A lone tryptophan sits on a helix of the target, a 2Fe-2S ferredoxin-type domain-containing protein from Actinomycetota, and marks the site where a nanobody is modelled to bind. Every structure and outcome described here is computed, and none has been measured.

The target sequence is: MSSMVRVTFDPPGLSVDVAPGTTILEAAWAAGVNILATCAGRGTCGNCAVRLLEGEPGRIRPTPKAVLLPKGMYLACLVEVETPITVRARHLVRLPGSSPQ

The starting nanobody is: QVQLQESGGGLVQAGGSLTLSCAVSGLTLINAIMGWFRQAPGKEREFVAAIRWFSGRTYYTDSVKGRFTISRDNAKNTVFLQMNSLKPEDTAVYYCAAITRGVFVLPDRLEDYEYWGQGTQVTVSS

A model of the two together, with the target as the first chain:
């Protein structure tokens, strides 16, 4: 029995419930949190880095050219969530008209 | 308008291989799940395989694991099902299907798929 997984981004304090196996980056986009992803999910640019604040990172997709990160940080495009998690993005992209109204 | 167009079906002897293709137009696929289902005569349509478009994460029903491989080509908006070591029980009409907001759903539930192709017949002779 699979249930949805809550992913919380702090900041800005937004959450979304997603299917297990969804990447943190996909969850961010579904929650309206604009995490920078210049390498289109290849794991090579490091701009989608998030810090784990609460929970477990889940499954990390093996990618041979992924950048290395400090302990406690993960590439949002490569982490597939399995249990509730709270993360902090290092870079948020502000887009025209993306105000949280 | 949305179109899912399957191709590649046919008649093949047991132990043989086929590759199915599904060309997708009219959808934005970045958050999608693309799936393959099949329906044998007298049976209900059943899940075969799925792929999350962004991550490439794949899912398979147990009876095809190790024999079938789902993949996609981002540039061509096309999903593939490579079917190896085919058995007579794989005989069915195979359908391509899509969920556009895939992060909110599990990939194996037929009722969650929004768009469907017309199907392509695969017949495996003994």
């Amino acid at each position: 029995m699979s249930s949805m997984v809550r992913v919380t981004f702090d900041p800005p304090g937004l959450s979304v419930d997603v299917a297990p196996g969804t990447t943190i980056l996909e969850a961010a986009w579904a929650a309206g949190v604009n995490i920078l992803a210049t390498c289109a999910g290849r794991g090579t640019c490091g701009n989608c880095a998030v810090r784990l604040l609460e929970g477990e990172p889940g499954r990390i997709r093996p990618t041979p050219k992924a950048v290395l990160l400090p302990k406690g940080m993960y590439l949002a495009c490569l982490v597939e969530v399995e249990t509730p998690i709270t993360v902090r993005a290092r870079h948020l992209v502000r887009l025209p008209g993306s105000s949280p109204q | 308008q949305v179109q899912l167009q399957e191709s590649g079906g046919g008649l093949v002897q047991a132990g043989g291989s086929l590759t199915l293709s599904c060309a997708v137009s009219g959808l934005t696929l970045i958050n999608a799940i693309m799936g393959w289902f099949r329906q044998a005569p007298g049976k209900e349509r059943e899940f075969v395989a799925a792929i999350r478009w962004f991550s490439g994460r794949t899912y398979y029903t147990d009876s095809v694991k190790g024999r079938f491989t789902i993949s996609r080509d981002n540039a061509k908006n096309t999903v593939f099902l490579q079917m190896n070591s085919l058995k007579p029980e794989d005989t069915a009409v195979y359908y391509c299907a899509a969920i556009t907001r895939g992060v909110f759903v599990l990939p194996d539930r037929l009722e969650d798929y929004e768009y469907w192709g017309q199907g392509t017949q695969v017949t495996v002779s003994s």

Numbering runs sequentially along each chain, without an antibody scheme. The tryptophan is target Trp29, contacted at the start by binder Ile30 in CDR1 and Phe54 in CDR2. CDR2 also reaches the target's charged Arg61, Glu80 and Glu82, while CDR3 lies around target Ala19. All swaps are in the binder.

The first candidate is Ser55Gln/Phe104Leu. The backbone of Ser55, in CDR2, hydrogen-bonds to target Arg61, and Phe104, in CDR3, rests against target Val16 and Ala30. The pair ranks worse than the start and is dropped. It has no reliable placement on the target, so contacts cannot tell us which swap is responsible.

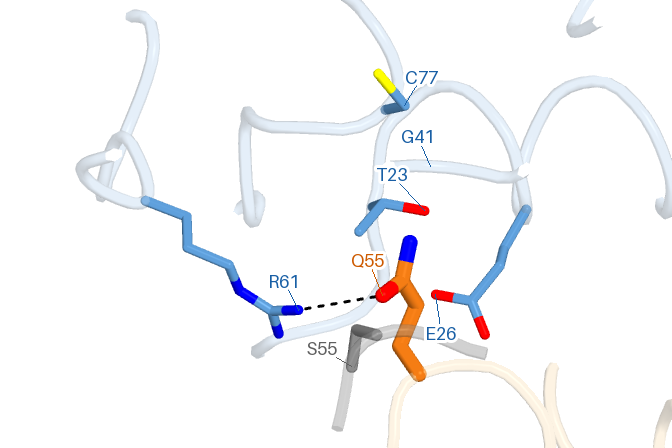
Ser55Gln is shown with the old side chain in gray, the new in orange, and target residues including Glu26 and Arg61 in blue. In every panel, a dashed line is a polar contact in that particular model; the discussion ignores those that don't recur across predictions.

Arg57Asn/Leu106Lys changes a CDR2 arginine that forms salt bridges with target Glu80 and Glu82, and a CDR3 leucine that touches target Ser2. Computed binding goes down. The new pose is uncertain, but a neutral asparagine cannot replace the charge pairing, which may be part of the cost.

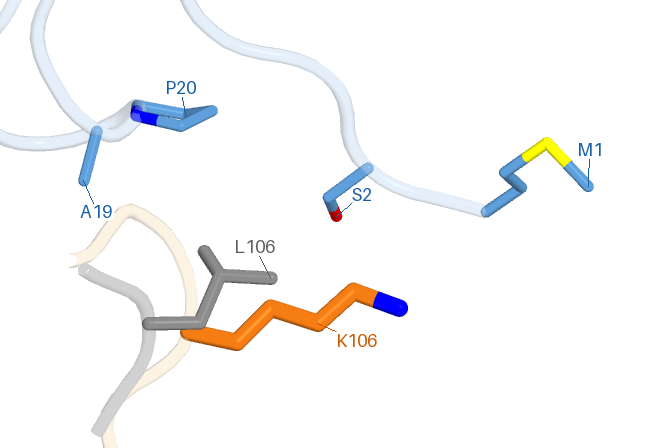
Leu106Lys is overlaid on the earlier pose, near target Met1, Ser2 and Pro20.

In Ile30Leu/Asn31Arg/Phe54Tyr, all the old residues meet target Trp29, Asn31 only faintly, and Phe54 also covers target Leu25 and Glu26. This candidate scores below the start. The nanobody's position becomes unclear, leaving no contacts to explain the drop.

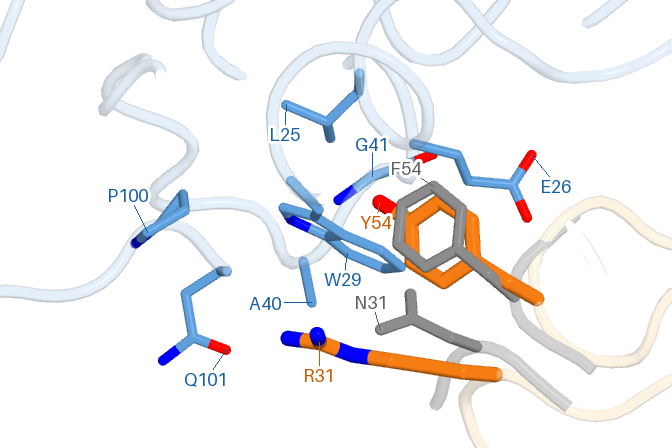
Phe54Tyr and Asn31Arg appear with target Leu25, Glu26 and Trp29.

Next comes Arg52Thr/Ser55Trp/Val103Phe. Arg52, in CDR2, skims the target loop from Ala19 to Thr22, and Ser55 bonds to target Arg61. Val103, in CDR3, nestles among target Val18, Thr22 and Glu26, with a backbone-to-backbone hydrogen bond to Ala19. The set is predicted to be deleterious, so the start stands. No dependable pose emerges, although the large rings might crowd places that held small side chains.

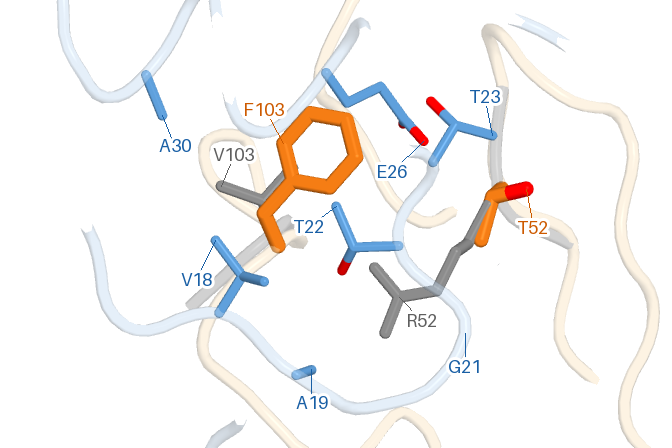
Val103Phe and Arg52Thr are overlaid on the earlier pose, beside target Val18, Ala19 and Thr22.

Asn31Phe/Val105Tyr/Leu106Met acts on CDR1 and CDR3, where Asn31 grazes target Trp29, Val105 grazes target Ala19 and Leu106 touches target Ser2. It is predicted to bind better and becomes the best design so far. Phe31 now lies against target Trp29, a contact that binder Ile30 loses. Met106 meets target Pro20, while Tyr105 only brushes target Met4 and Ala19. Pairing aromatic rings and laying a flexible, nonpolar chain against proline could both help, but their effects cannot be separated.

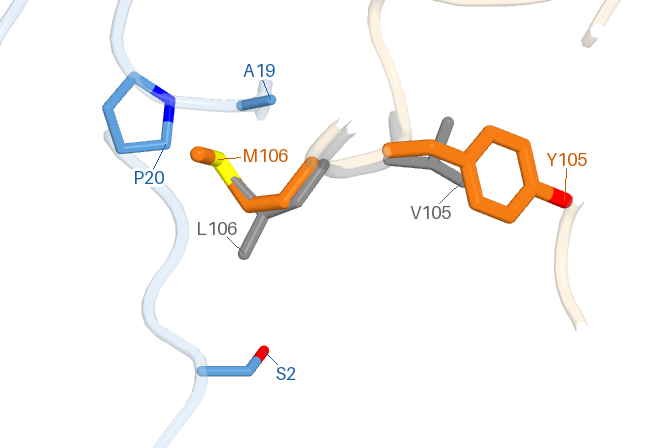
Leu106Met and Val105Tyr are drawn with target Ser2, Ala19 and Pro20.

On this background, Phe54Tyr/Tyr105Phe adds a hydroxyl to the ring contacting target Thr23, Leu25 and Glu26, and removes one from the ring near target Met4 and Ala19. The candidate ranks worse and is set aside. Tyr54 contacts target Leu25, Glu26 and Trp29, and Phe105 stays peripheral. Perhaps a hydroxyl is poorly accommodated at 54, though the contacts show no clear cause.

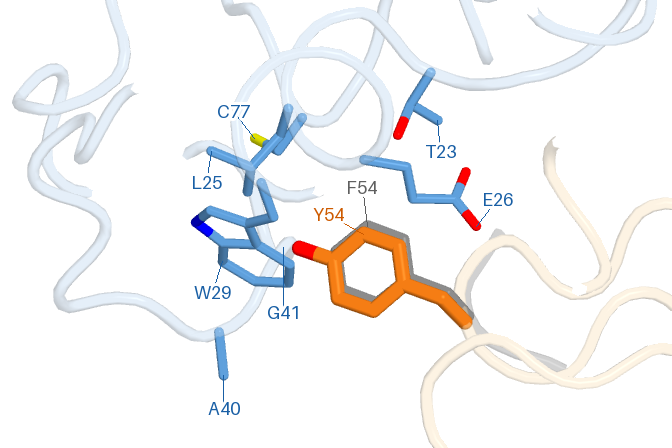
Phe54Tyr is seen among target Thr23, Leu25, Glu26 and Trp29.

Ser55Thr/Tyr59Arg/Phe104Tyr alters the serine bonded to target Arg61, a CDR2 tyrosine lightly touching target Pro20 and Gly21, and the phenylalanine against target Ala30. Computed binding falls sharply. With no trustworthy pose, one can only suspect that branching at 55 or added polarity at 104 fits badly.

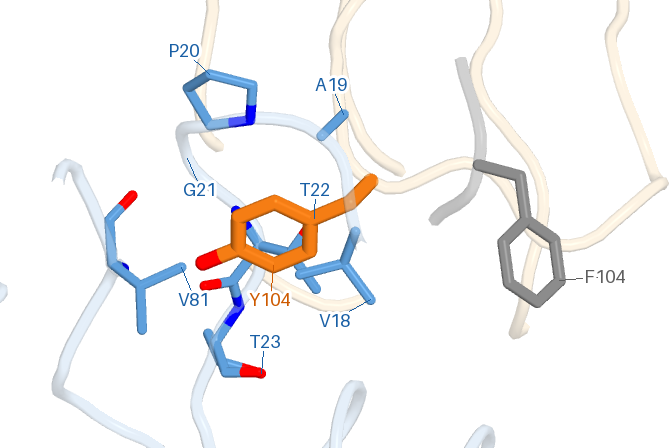
Phe104Tyr is overlaid on the earlier pose, with target Val18, Ala19 and Pro20.

With Arg52Lys/Tyr59Ala/Phe104His, the old arginine and tyrosine lie at the edge of the target loop around Pro20, and the phenylalanine sits on target Ala30. The result scores far below the best design so far, and its placement is unresolved. Histidine is more polar than phenylalanine and may be a poor partner for an alanine methyl group.

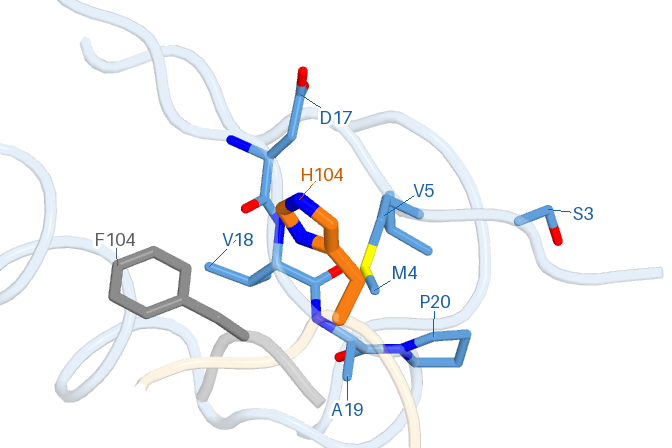
Phe104His is overlaid on the earlier pose, near target Met4, Asp17 and Val18.

Phe31Tyr/Val103Ala modifies the ring against target Trp29 and trims the valine that touches target Thr22 and Glu26 and bonds to Ala19. Computed binding goes up, and both swaps are carried forward. Tyr31 stays on the tryptophan, while Ala103 keeps the backbone bond and contacts target Val18. Binder Ile30 regains target Trp29 and binder Phe104 regains target Val16, although Met106 loosens from target Pro20. A backbone bond needs no large side chain, so alanine may let the neighbouring residues settle closer.

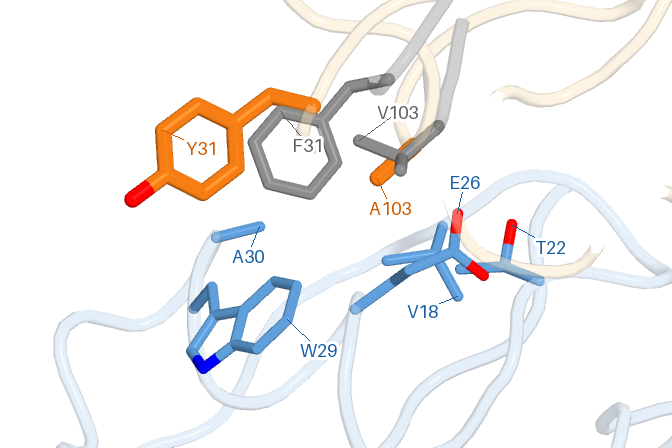
Val103Ala and Phe31Tyr are shown with target Val18, Thr22 and Trp29.

Arg52Ser/Phe54Val/Ser55Tyr concentrates on CDR2. Arg52 lightly touches the target loop around Thr22, Ser55 bonds to target Arg61, and Phe54 is surrounded by target Leu25, Glu26, Trp29, Ala40, Gly41 and Cys77. The candidate is predicted to bind far worse. Its geometry is uncertain, but valine probably cannot fill the space the ring occupied.

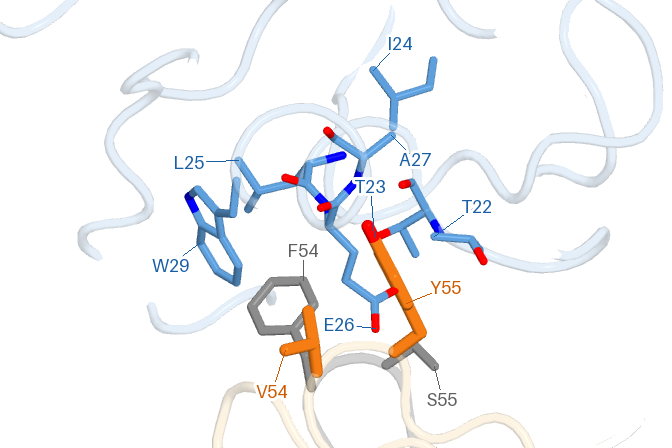
Phe54Val and Ser55Tyr are overlaid on the earlier pose, by target Leu25, Glu26 and Trp29.

Ser55Arg/Arg57Met/Tyr105Asp rearranges charge. Beforehand, Ser55 bonds to target Arg61, Arg57 pairs with target Glu80 and Glu82, and Tyr105 brushes target Ala19. The combination is predicted to be strongly deleterious. No clear pose results, though losing the salt bridges while placing a positive charge near target Arg61 is a plausible cause.

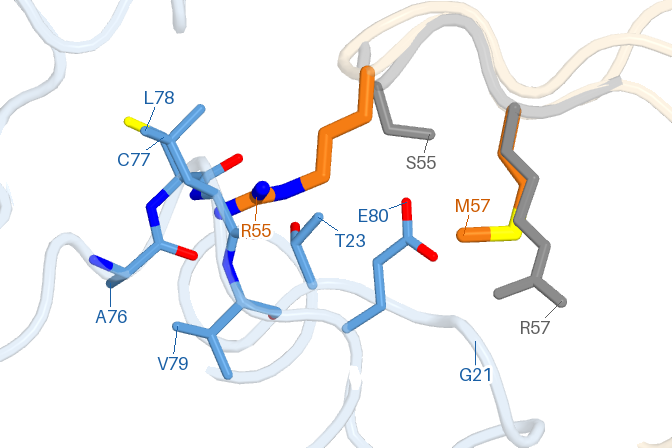
Ser55Arg and Arg57Met are overlaid on the earlier pose, with target Thr23, Cys77 and Glu80.

In Tyr31Thr/Ile99Thr/Met106Asp, the tyrosine lies on target Trp29, the CDR3 isoleucine makes no lasting contact, and the methionine skims target Ala19 and Pro20. This candidate ranks far worse and is discarded. Thr31 only grazes the tryptophan, and Asp106 hydrogen-bonds to target Ser2. That bond may not repay the cost of drawing a charged group out of water into largely nonpolar surroundings.

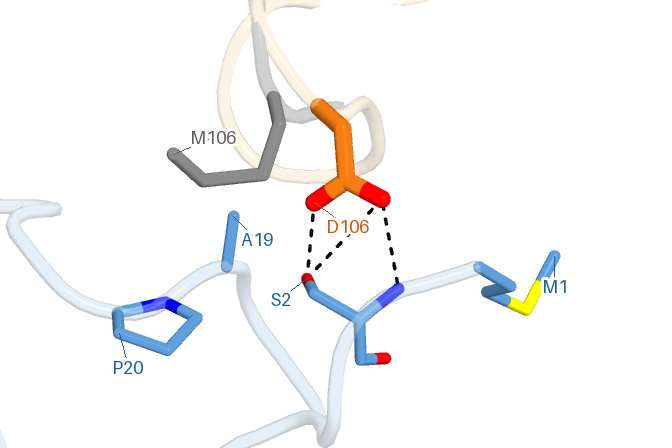
Met106Asp appears beside target Met1, Ser2, Ala19 and Pro20.

Tyr31Thr/Phe104Ile/Asp112Ser replaces the ring on target Trp29, the ring on target Val16 and Ala30, and a CDR3 aspartate with no persistent contact. It scores above the best design so far and takes its place. Thr31 and Ile104 touch the target only lightly, but binder Arg52 now presses against and hydrogen-bonds to target Thr22, and Ser55 sits closer against target Arg61. Smaller side chains may allow CDR2 to seat better. Tyr31Thr also belonged to the previous candidate, which shows how little a combined result says about any one swap.

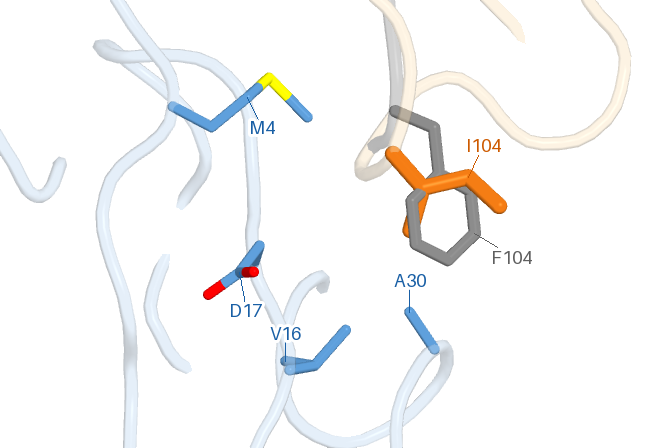
Phe104Ile is drawn with target Met4, Val16, Asp17 and Ala30.

Thr58Pro/Ile104Phe/Tyr105Val follows. Thr58, in CDR2, has no stable target partner, Ile104 brushes target Met4, Val16, Asp17 and Ala30, and Tyr105 brushes target Met4 and Ala19. Computed binding goes down. Phe104 again rests on target Val16 and Ala30, but binder Arg52 loses target Thr22 and Met106 loses target Met4. The ring may gain local contact at the expense of overall fit, or the proline may distort CDR2.

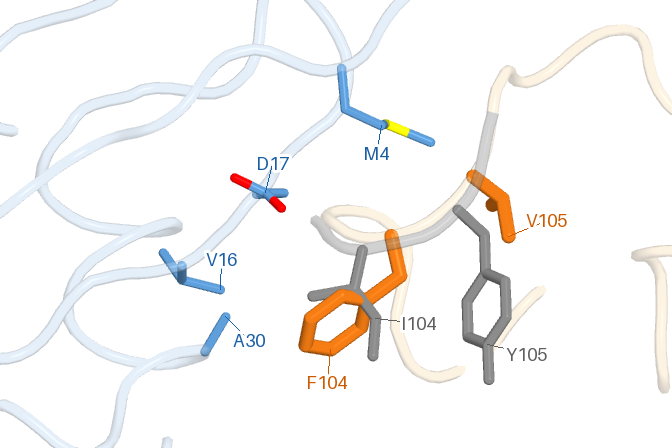
Ile104Phe and Tyr105Val are seen near target Met4, Val16 and Ala30.

Phe54Leu/Tyr105Ile/Met106Phe exchanges hydrophobic shapes. Phe54 contacts target Leu25, Glu26, Trp29, Gly41 and Cys77, Tyr105 skims target Met4 and Ala19, and Met106 lies among target Met1, Met4, Ala19 and Pro20. The candidate scores far below the best design so far. It cannot be placed reliably, but the result suggests that shape matters here as well as hydrophobicity.

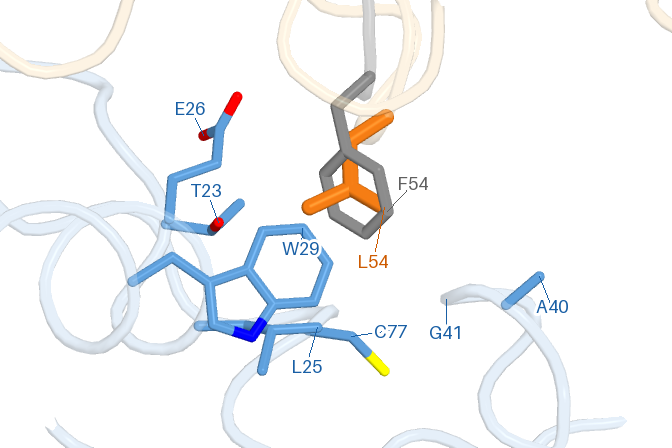
Phe54Leu is shown among target Leu25, Trp29, Gly41 and Cys77.

Thr100Asp/Met106His/Pro107Ile stays within CDR3, where Thr100 makes no regular contact, Met106 lies among target Met1, Met4, Ala19 and Pro20, and Pro107 touches target Met1. It is predicted to bind much worse and is not kept. His106 contacts target Met4 and hydrogen-bonds to the backbone of target Ser2. Binder Phe54 and Ala103 gain target Thr23 and Val18 respectively, but Ile107 and Asp108 are off target Met1. Losing proline's rigidity may unsettle this stretch of the loop.

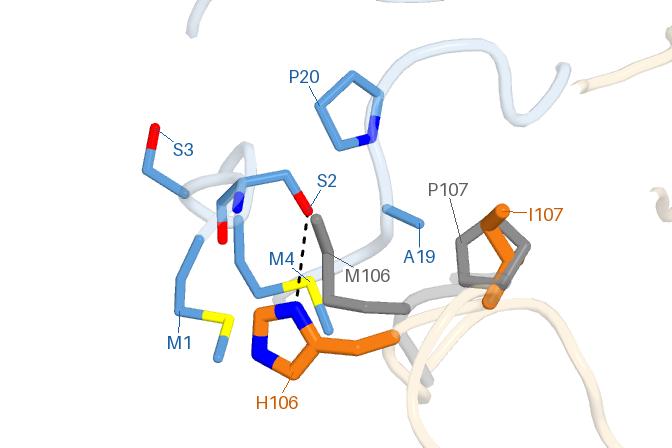
Met106His and Pro107Ile appear with target Met1, Ser2 and Met4.

The best design overall is therefore the start plus Asn31Thr/Val103Ala/Phe104Ile/Val105Tyr/Leu106Met/Asp112Ser. It ranks far better than the start, and its interface is predicted with moderate confidence.

Its sequence is: QVQLQESGGGLVQAGGSLTLSCAVSGLTLITAIMGWFRQAPGKEREFVAAIRWFSGRTYYTDSVKGRFTISRDNAKNTVFLQMNSLKPEDTAVYYCAAITRGAIYMPDRLESYEYWGQGTQVTVSS

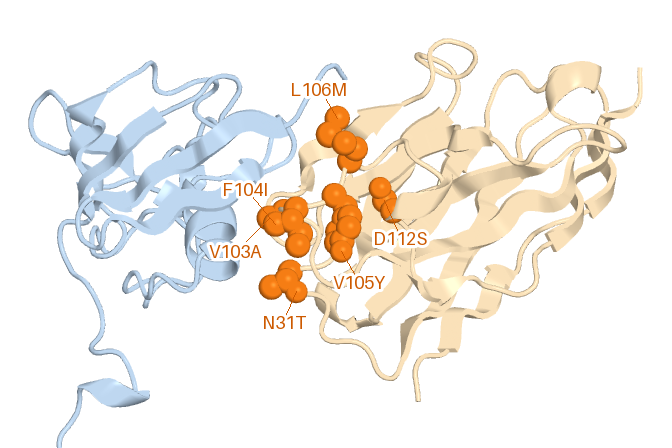
The whole final complex has the target in pale blue and the binder in pale orange, with side chains that differ from the start as orange spheres.

Since every candidate combines swaps, the preferences at single positions are inferences. In CDR2, the predictions favor keeping the original residues. Phe54 supplies a plain aromatic ring against target Leu25, Glu26, Trp29, Gly41 and Cys77, with Ile30 of CDR1 also on the tryptophan. Little Ser55 offers its backbone to target Arg61, positively charged Arg57 pairs with target Glu80 and Glu82, and Arg52 and Tyr59 hydrogen-bond to target Thr22 and the Pro20 backbone respectively.

In CDR3, they favor a small residue at 103 that preserves the backbone bond to target Ala19, and a nonpolar one at 104, with isoleucine in the best combination. A flexible methionine at 106 suits target Met1, Met4, Ala19 and Pro20, followed by binder Pro107 and Asp108 against target Met1. Binder position 31 appears tolerant, accepting an aromatic ring or threonine.

The predictions disfavor combinations that replace Phe54, enlarge Ser55, remove Arg52 or Arg57, put a polar ring at 104, or put a charge or ring at 106. They favor swaps that keep CDR2 and CDR3 seated together over those that add a local contact while loosening others.